# Swapping side chains on a minibinder for an alpha/beta hydrolase

The surface this binder covers is formed by two helical stretches and nearby loops of an alpha/beta hydrolase family protein from Gammaproteobacteria. Aromatic and aliphatic side chains lie there among acidic and basic ones.

Target sequence: MAADRQFLILPGWQGSGPDHWQSHWQACLPGAERLQVADWHQPDPTDWLQALDQQVSQAEKPLVLIAHSLGCINLVRWAAQASPAQLQKLEAALLVAPADVERTGCPSALLPFAPIPQTPLAFPALVLGSLNDPAASAERVAELAGYWQVEHQILGAVGHINVASGHHRWEEGFYWLYRLLKEADTSVRAA

Starting binder, 65 residues: MKTEREKYFSLVLSTGELEALDAYEDYMEENGYEDWDDEDFDFDAFLDSPYGGDFAELYRAVIAE

In silico complex, binder last:
């Protein structure tokens, strides 16, 4: 078997419960693991960044990161300070419904993750947004993807892409992961 | 517990055979499916079609165990 990549799930605030698409994906993606942090409900940006840093440093296979909401912000914060050797371990990243921690009315628990870095990402990535996500406007998602110099797609009126918006198994999302992996393979060959 | 689509996707990723997902997408387009998660998608018809190819036989052998 030529399964030579490692999927790593990066949940957002309060984690991702068993009905969340990230939990369903973890169960079906080969060898998928989930980031372990000290507290999903009182997120500490230093702890979350260090947890991701350690997982990347220990990786023995190219990583495919699958992040949701605040997990997207943790990923970008990590990437902004990661070494070139660490960045080269990333095959690709799917950033689903990034939380705009700079928005008016952002929950106080998330404010320590601000400011959102504007650093280009040095790995293939795809950002998915929503027309009616209360955590980030479609215009803001496009703006963030522009700072990060990565592609984005706005998926229509799909809420925050979580259990409350009906994204349990979210098999439609497999298409976007497939597209990301295809683009990442093309980018490697072009480089 | 896993759906047919989840099993197929999982096997593609386990084997690294991303071309099988190209075939799946091409079959959907030829047959007018617009949503990857279409509930009316006929998986057996896809696997029996030319788009199923050799991977369809591998998939069915794996699922049968």
């Amino acid at each position: 078997m030529a399964a030579d990549r490692q999927f790593l799930i990066l949940p957002g605030w309060q984690g991702s419960g068993p009905d969340h698409w990230q939990s369903h994906w973890q169960a079906c993606l080969p060898g998928a693991e989930r980031l372990q942090v000290a507290d999903w409900h009182q997120p500490d940006p230093t702890d979350w960044l260090q947890a991701l840093d350690q997982q990347v440093s220990q990786a023995e296979k190219p990583l495919v990161l699958i992040a949701h909401s605040l997990g997207c912000i943790n990923l970008v914060r990590w990437a902004a300070q990661a070494s070139p050797a660490q960045l080269q371990k990333l095959e690709a990243a799917l950033l689903v419904a990034p939380a705009d921690v700079e928005r008016t009315g952002c929950p106080s628990a998330l404010l320590p993750f601000a400011p959102i870095p504007q650093t280009p990402l040095a790995f293939p990535a795809l950002v998915l947004g929503s027309l009616n996500d209360p955590a980030a406007s479609a215009e803001r998602v496009a703006e963030l993807a522009g700072y990060w110099q990565v592609e984005h797609q706005i998926l229509g009126a799909v809420g925050h892409i979580n259990v409350a918006s009906g994204h349990h198994r979210w098999e439609e999302g497999f298409y976007w992961l497939y597209r990301l992996l295809k683009e990442a393979d093309t980018s490697v060959r072009a480089a | 517990m896993k759906t047919e689509r989840e099993k197929y996707f999982s096997l593609v990723l386990s084997t690294g055979e991303l071309e099988a997902l190209d075939a799946y997408e091409d079959y959907m387009e030829e047959n007018g499916y617009e949503d990857w998660d279409d509930e009316d998608f006929d998986f057996d018809a896809f696997l029996d079609s030319p788009y199923g190819g050799d991977f369809a036989e591998l998939y069915r052998a794996v699922i049968a165990e």

All structures and binding effects here are model predictions, so experiments might show something different. Each design is made from the best one so far, called the working design, and compared with it.

## Lys2Ile

Binder Lys2, in the opening loop, hydrogen-bonds to the backbone of target Ala27 and rests against Cys28. If Lys2Ile is engineered into this binder, the target is predicted to find it a looser partner.

The variant cannot be placed reliably, so the cause is uncertain, although isoleucine's side chain cannot supply that hydrogen bond. The starting sequence stays.

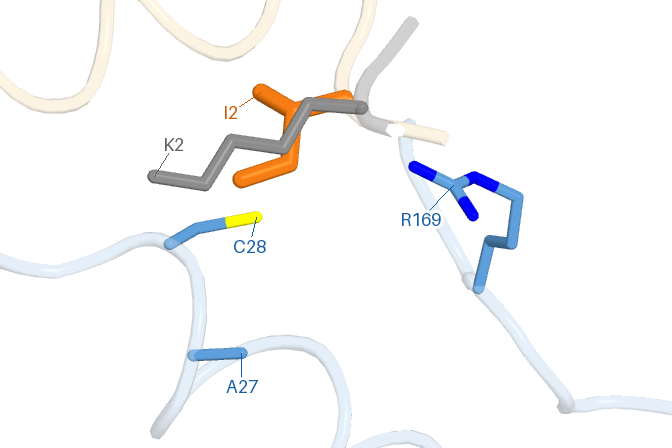
Lys2Ile beside target Ala27, Cys28 and Arg169, with the old side chain gray, the new one orange and target residues blue. Only one of the repeated predictions is pictured each time, with dashes for its possible hydrogen bonds; the text goes by what most predictions agree on, which may be fewer bonds.

## Asp22Asn

On the binder's second helix, Asp22 hydrogen-bonds to target Tyr178 and forms a salt bridge with Lys182. Asp22Asn is worth a look, because it greatly impairs predicted binding.

No dependable complex emerges. Asparagine keeps the size but removes the charge, which suggests that the salt bridge matters. Asp22 is retained.

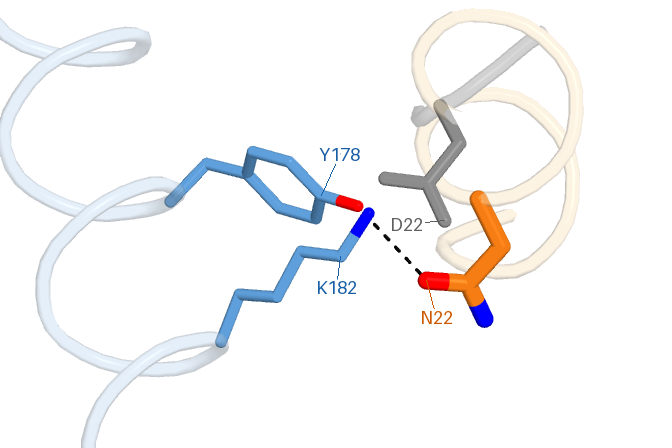
Asp22Asn with target Tyr178 and Lys182.

## Asp37Ser

Binder Asp37 lies in a loop against target Glu171 and Glu172, its negative charge close to that of Glu172. Asp37Ser is flagged as probably tighter than the working design in the model.

Ser37 still touches target Glu172, and binder Glu6 gains contact with target Cys28. A small, neutral, polar side chain likely relieves the repulsion. The swap is carried forward.

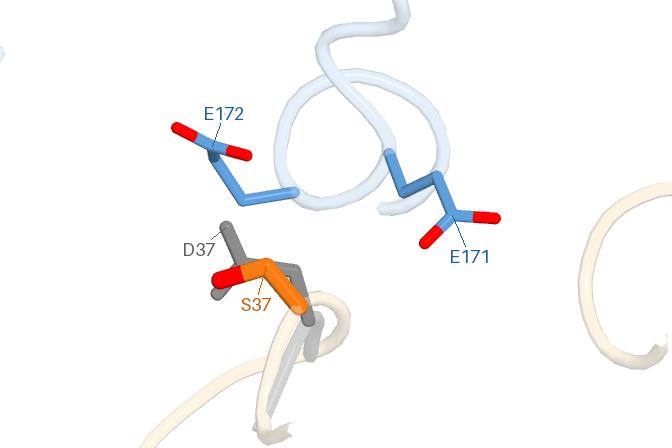
Asp37Ser with target Glu171 and Glu172.

## Lys2Ile/Ser10Ala/Leu58Glu

Binder Lys2 now only grazes target Ala27, Cys28 and Arg169. Ser10, on the first helix, hydrogen-bonds to the backbone of target Cys28, while Leu58, on the fourth, has no lasting contact. With Lys2Ile/Ser10Ala/Leu58Glu built in, the target is expected to find the binder a tighter partner.

Ile2 settles against target Ala27 and Cys28, Ala10 against Cys28 and Leu29, and Glu58 against the target's Met1. Binder Glu6 gains a hydrogen bond to target His24, while binder Thr3 loses its contacts. Better nonpolar packing may help, but no single swap can be credited. All three are kept, including one that fared worse alone: a swap's effect can depend on its surroundings.

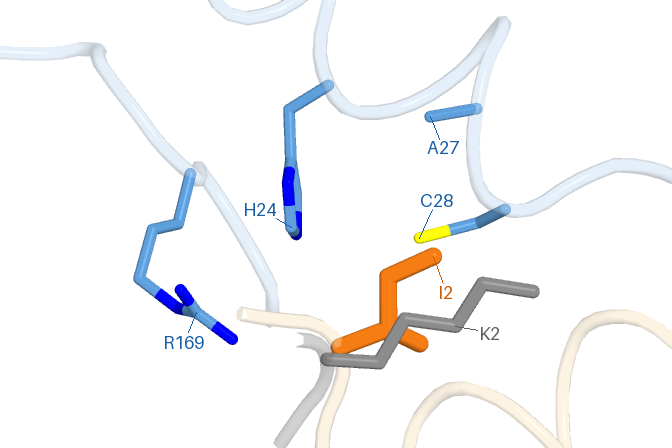
Lys2Ile with target His24, Ala27, Cys28 and Arg169.

## Ile2Lys/Leu18Pro/Trp36Tyr

Binder Ile2 touches target Ala27 and Cys28, and second-helix Leu18 meets target Leu181 and Lys182. Trp36 reaches from a binder loop to target Phe174, Tyr175 and Tyr178. Ile2Lys/Leu18Pro/Trp36Tyr deserves attention, because it sharply weakens computed binding.

The model finds no convincing placement. Proline tends to disrupt helices and tyrosine offers less surface than tryptophan, so either could contribute. The set is dropped.

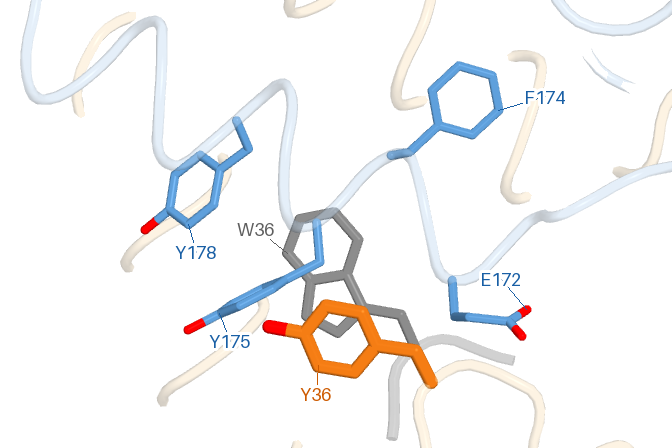
Trp36Tyr, laid onto the earlier design's pose, with target Glu172, Phe174, Tyr175 and Tyr178.

## Leu13Ile/Ser14Asn/Leu21Ala

First-helix Leu13 nestles among target Phe174, Leu177, Tyr178 and Leu181. Its neighbor Ser14 pairs backbones with target Asp4 and touches Pro30, and second-helix Leu21 leans on target Tyr178. The prediction flags Leu13Ile/Ser14Asn/Leu21Ala as probably far looser than the working design.

The new contacts are unresolved. Isoleucine's branching near the backbone may fit poorly, and alanine may fall short of target Tyr178. None of the swaps is kept.

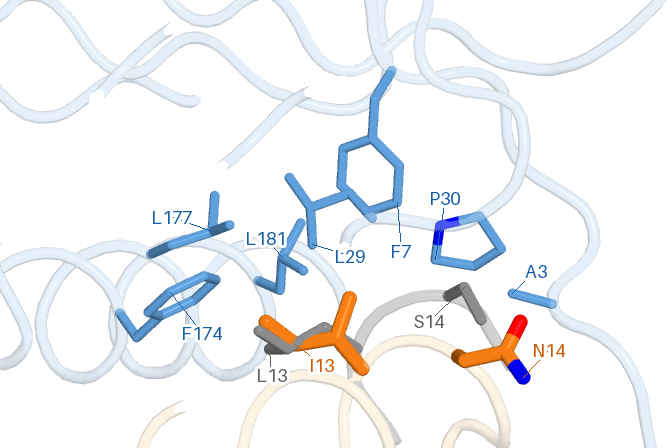
Leu13Ile and Ser14Asn near target Phe7, Leu29, Pro30, Phe174 and Leu177.

## Ile2His/Leu11Ile

Binder Ile2 rests on target Ala27 and Cys28, while first-helix Leu11 has no stable partner. If Ile2His/Leu11Ile is introduced, the target is predicted to hold the binder more loosely.

His2 keeps the same neighbors and Ile11 just brushes target Met1. Binder Glu6, however, loses its hold on target His24 and Cys28, so the cost may be indirect. The working design stands.

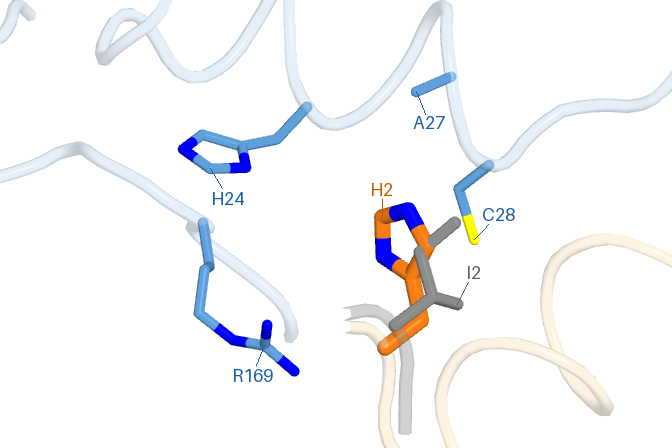
Ile2His with target His24, Ala27, Cys28 and Arg169.

## Val12Tyr/Thr15Ser

Late in the binder's first helix, Val12 makes no persistent contact and Thr15 touches target Met1. Val12Tyr/Thr15Ser is worth a look, because it improves predicted binding.

Ser15 keeps that contact, and Tyr12 only skims the same methionine. Binder Leu13 trades target Leu181 for Leu29, and binder Phe9 leaves target Glu171. These small shifts do not clearly explain the gain. Both swaps join the working design.

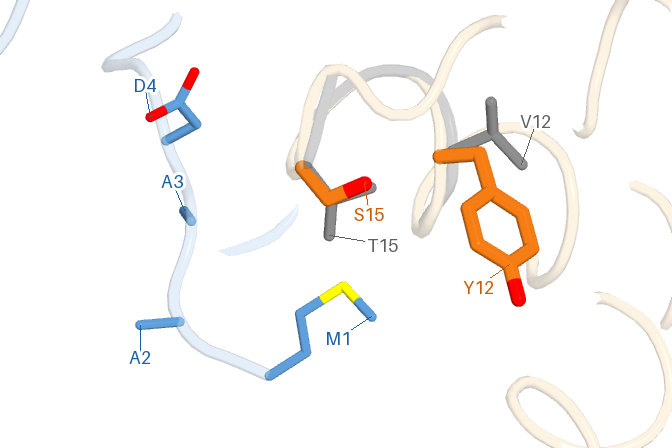
Val12Tyr and Thr15Ser with target Met1, Ala2, Ala3 and Asp4.

## Leu13Glu/Asp22Phe

Binder Leu13 now sits among target Leu29, Phe174, Leu177 and Tyr178, while Asp22 bonds to target Tyr178 and Lys182. Leu13Glu/Asp22Phe is flagged as probably much looser in the model.

No trustworthy arrangement is found. Glutamate would put a charge in a greasy patch, and phenylalanine can form neither of aspartate's polar bonds, so both are plausible causes. Both are discarded.

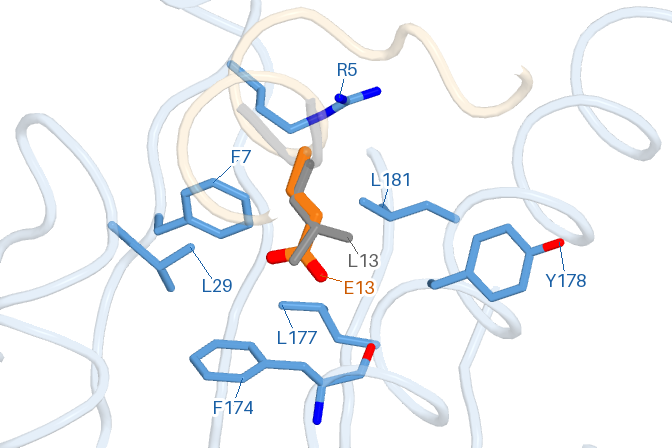
Leu13Glu, laid onto the earlier design's pose, near target Leu29, Phe174, Leu177 and Tyr178.

## Leu11Phe/Leu18Pro/Leu21Met

Binder Leu11 now touches target Met1, Leu18 meets target Leu181 and Lys182, and Leu21 meets target Tyr178. Given Leu11Phe/Leu18Pro/Leu21Met, the target is expected to find the binder a far looser partner.

Phe11 and Met21 keep their partners, but Pro18 loses leucine's and scarcely reaches target Tyr178. Proline is the likeliest cause, though it is not tested alone. The leucines stay.

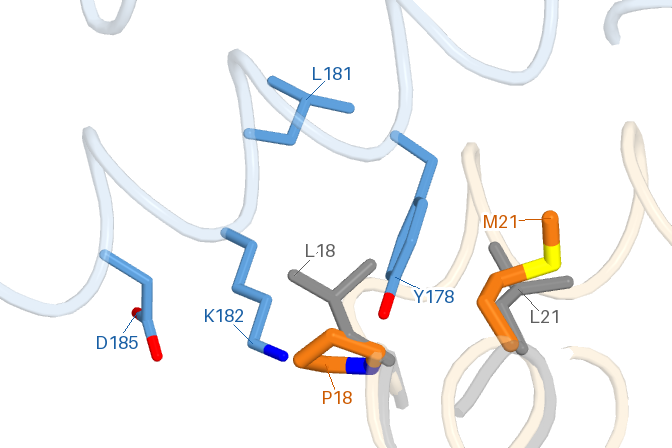
Leu18Pro and Leu21Met with target Tyr178, Leu181, Lys182 and Asp185.

## Glu6Asp

Binder Glu6, on the first helix, hydrogen-bonds to target His24, forms a salt bridge with Arg169 and lies against His24, Cys28 and Glu171. Glu6Asp merits a look, because it impairs modelled binding.

Asp6 preserves the polar bonds but loses the packing against target His24 and Glu171, while remaining near the latter's negative charge. Glutamate's extra methylene probably gives a closer fit, and Glu6 is retained.

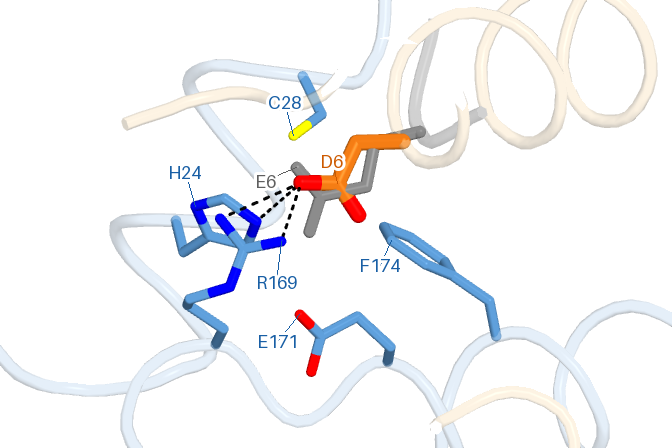
Glu6Asp with target His24, Cys28, Arg169, Glu171 and Phe174.

## Trp36Phe

Binder Trp36 spans target Phe174, Tyr175 and Tyr178. The prediction flags Trp36Phe as probably looser than the working design.

Phe36 reaches only Tyr175 of that group. The smaller ring apparently cannot cover the aromatic cluster, and a new hydrogen bond from binder Glu25 to target Tyr178 does not compensate. Trp36 stays.

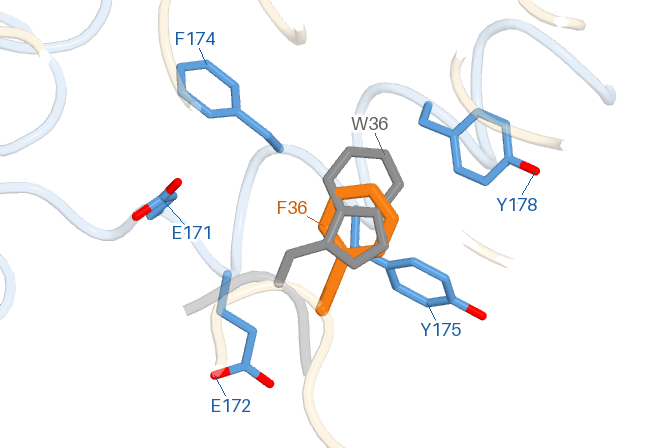
Trp36Phe near target Phe174, Tyr175 and Tyr178.

## Ile2Phe/Phe9Arg/Trp36Tyr

Binder Ile2 contacts target Ala27 and Cys28, first-helix Phe9 presses on target Phe174, and Trp36 covers the aromatic cluster. If Ile2Phe/Phe9Arg/Trp36Tyr is engineered in, the predicted partnership is looser.

Phe2 keeps the same neighbors, and Arg9 still touches target Phe174 while hydrogen-bonding to the backbone of Glu171. Tyr36 keeps target Tyr175 but exchanges Phe174 and Tyr178 for Glu171 and Glu172. Reduced aromatic packing may explain part of the loss. The set is not adopted.

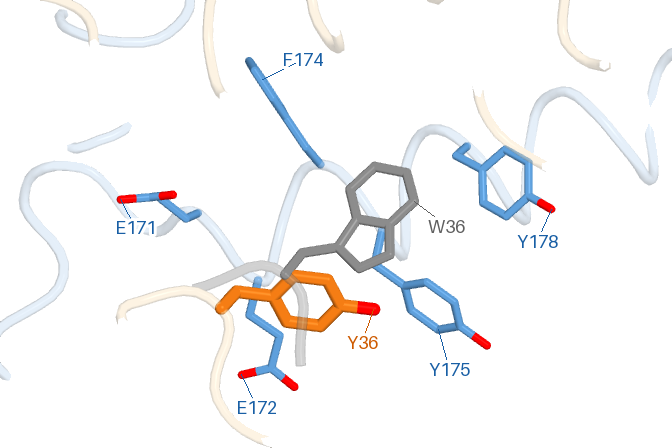
Trp36Tyr with target Glu171, Glu172, Phe174, Tyr175 and Tyr178.

## Trp36Tyr/Ser37Asp

In the binder's loop, Trp36 lies on the aromatic cluster and Ser37 on target Glu172. Trp36Tyr/Ser37Asp is worth examining, because it severely impairs computed binding.

Tyr36 again shifts toward target Glu171 and Glu172, which Asp37 hardly reaches. Poorer aromatic coverage probably combines with renewed charge repulsion. Neither swap is kept.

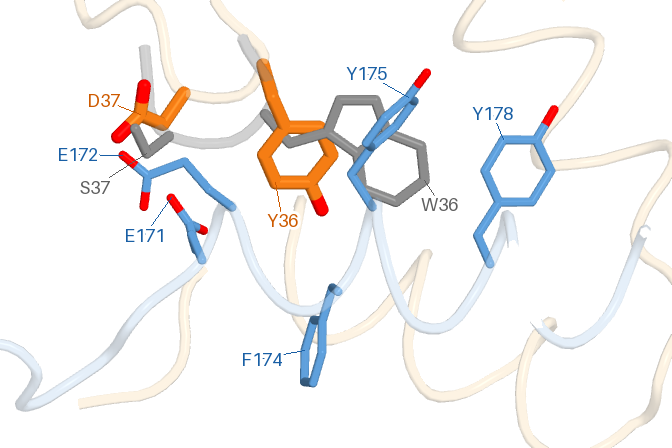
Trp36Tyr and Ser37Asp with target Glu171, Glu172, Phe174, Tyr175 and Tyr178.

## Ala10Leu

Binder Ala10 fits against target Cys28 and Leu29. Ala10Leu is flagged as probably far looser than the working design in the model.

Leu10 adds contact with target Phe174, but binder Ile2 leaves target Ala27 and Cys28, and binder Arg5 loses its salt bridge to target Glu171. The extra bulk seems to displace the start of the helix, so a local gain costs contacts elsewhere. Ala10 remains.

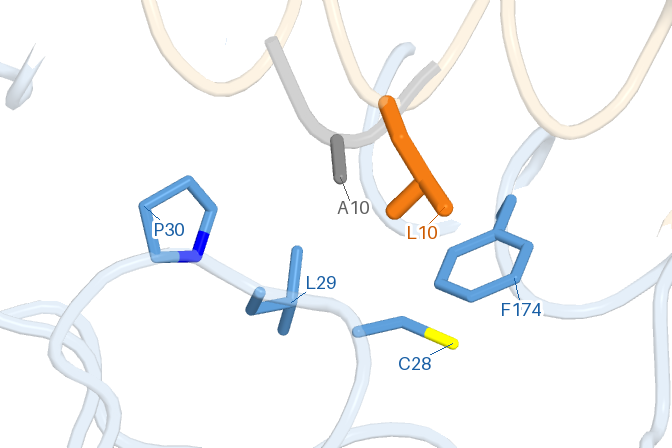
Ala10Leu with target Cys28, Leu29, Pro30 and Phe174.

## Met1Tyr/Ser14Asp/Leu18Ile

The binder's Met1 hydrogen-bonds through its backbone to target Arg169, Ser14 pairs backbones with target Asp4 and touches Pro30, and Leu18 meets target Leu181 and Lys182. With Met1Tyr/Ser14Asp/Leu18Ile in place, the target is expected to find the binder a looser partner.

Tyr1 keeps its backbone bond and Ile18 adds target Tyr178. Asp14 touches target Ala3 and Pro30 but loses the pairing with Asp4, a possible cause that cannot be separated from the other swaps. The working design is unchanged.

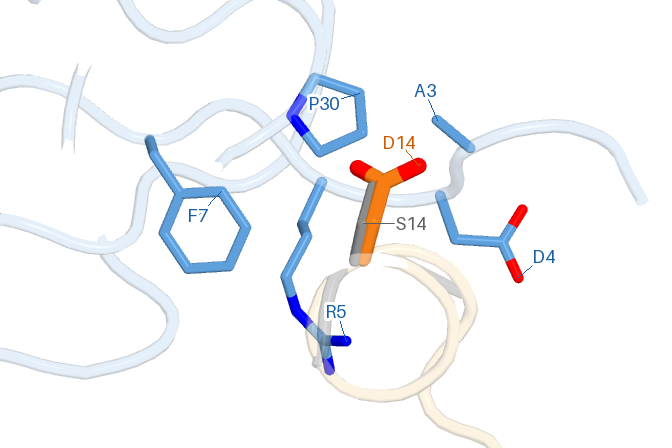
Ser14Asp with target Ala3, Asp4, Arg5, Phe7 and Pro30.

## What this target wants from a binder

The best design carries Lys2Ile/Ser10Ala/Val12Tyr/Thr15Ser/Asp37Ser/Leu58Glu. Its interface is confidently modelled, and its predicted binding is far better than at the start.

Final sequence: MITEREKYFALYLSSGELEALDAYEDYMEENGYEDWSDEDFDFDAFLDSPYGGDFAEEYRAVIAE

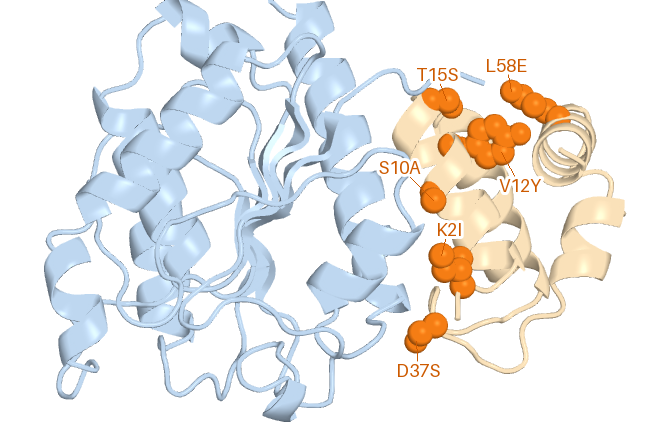
The final complex, with the target pale blue, the binder pale orange and side chains that differ from the start as orange spheres.

The predictions favor a nonpolar core of binder Phe9, Leu13, Leu18, Leu21 and Trp36 over target Leu29, Phe174, Tyr175, Leu177, Tyr178 and Leu181. Tryptophan at 36 has direct support, whereas the others change only in combinations. Position 10 appears to need a small side chain.

Around that core, they favor glutamate at binder position 6 for target His24 and Arg169, aspartate at 22 for target Tyr178 and Lys182, and neutral serine at 37 beside target Glu172. They disfavor a shorter acid at 6, bulk at 10, loss of charge at 22, a smaller ring at 36 and an acid at 37. Less certainly, they also argue against charge at 13 and proline at 18.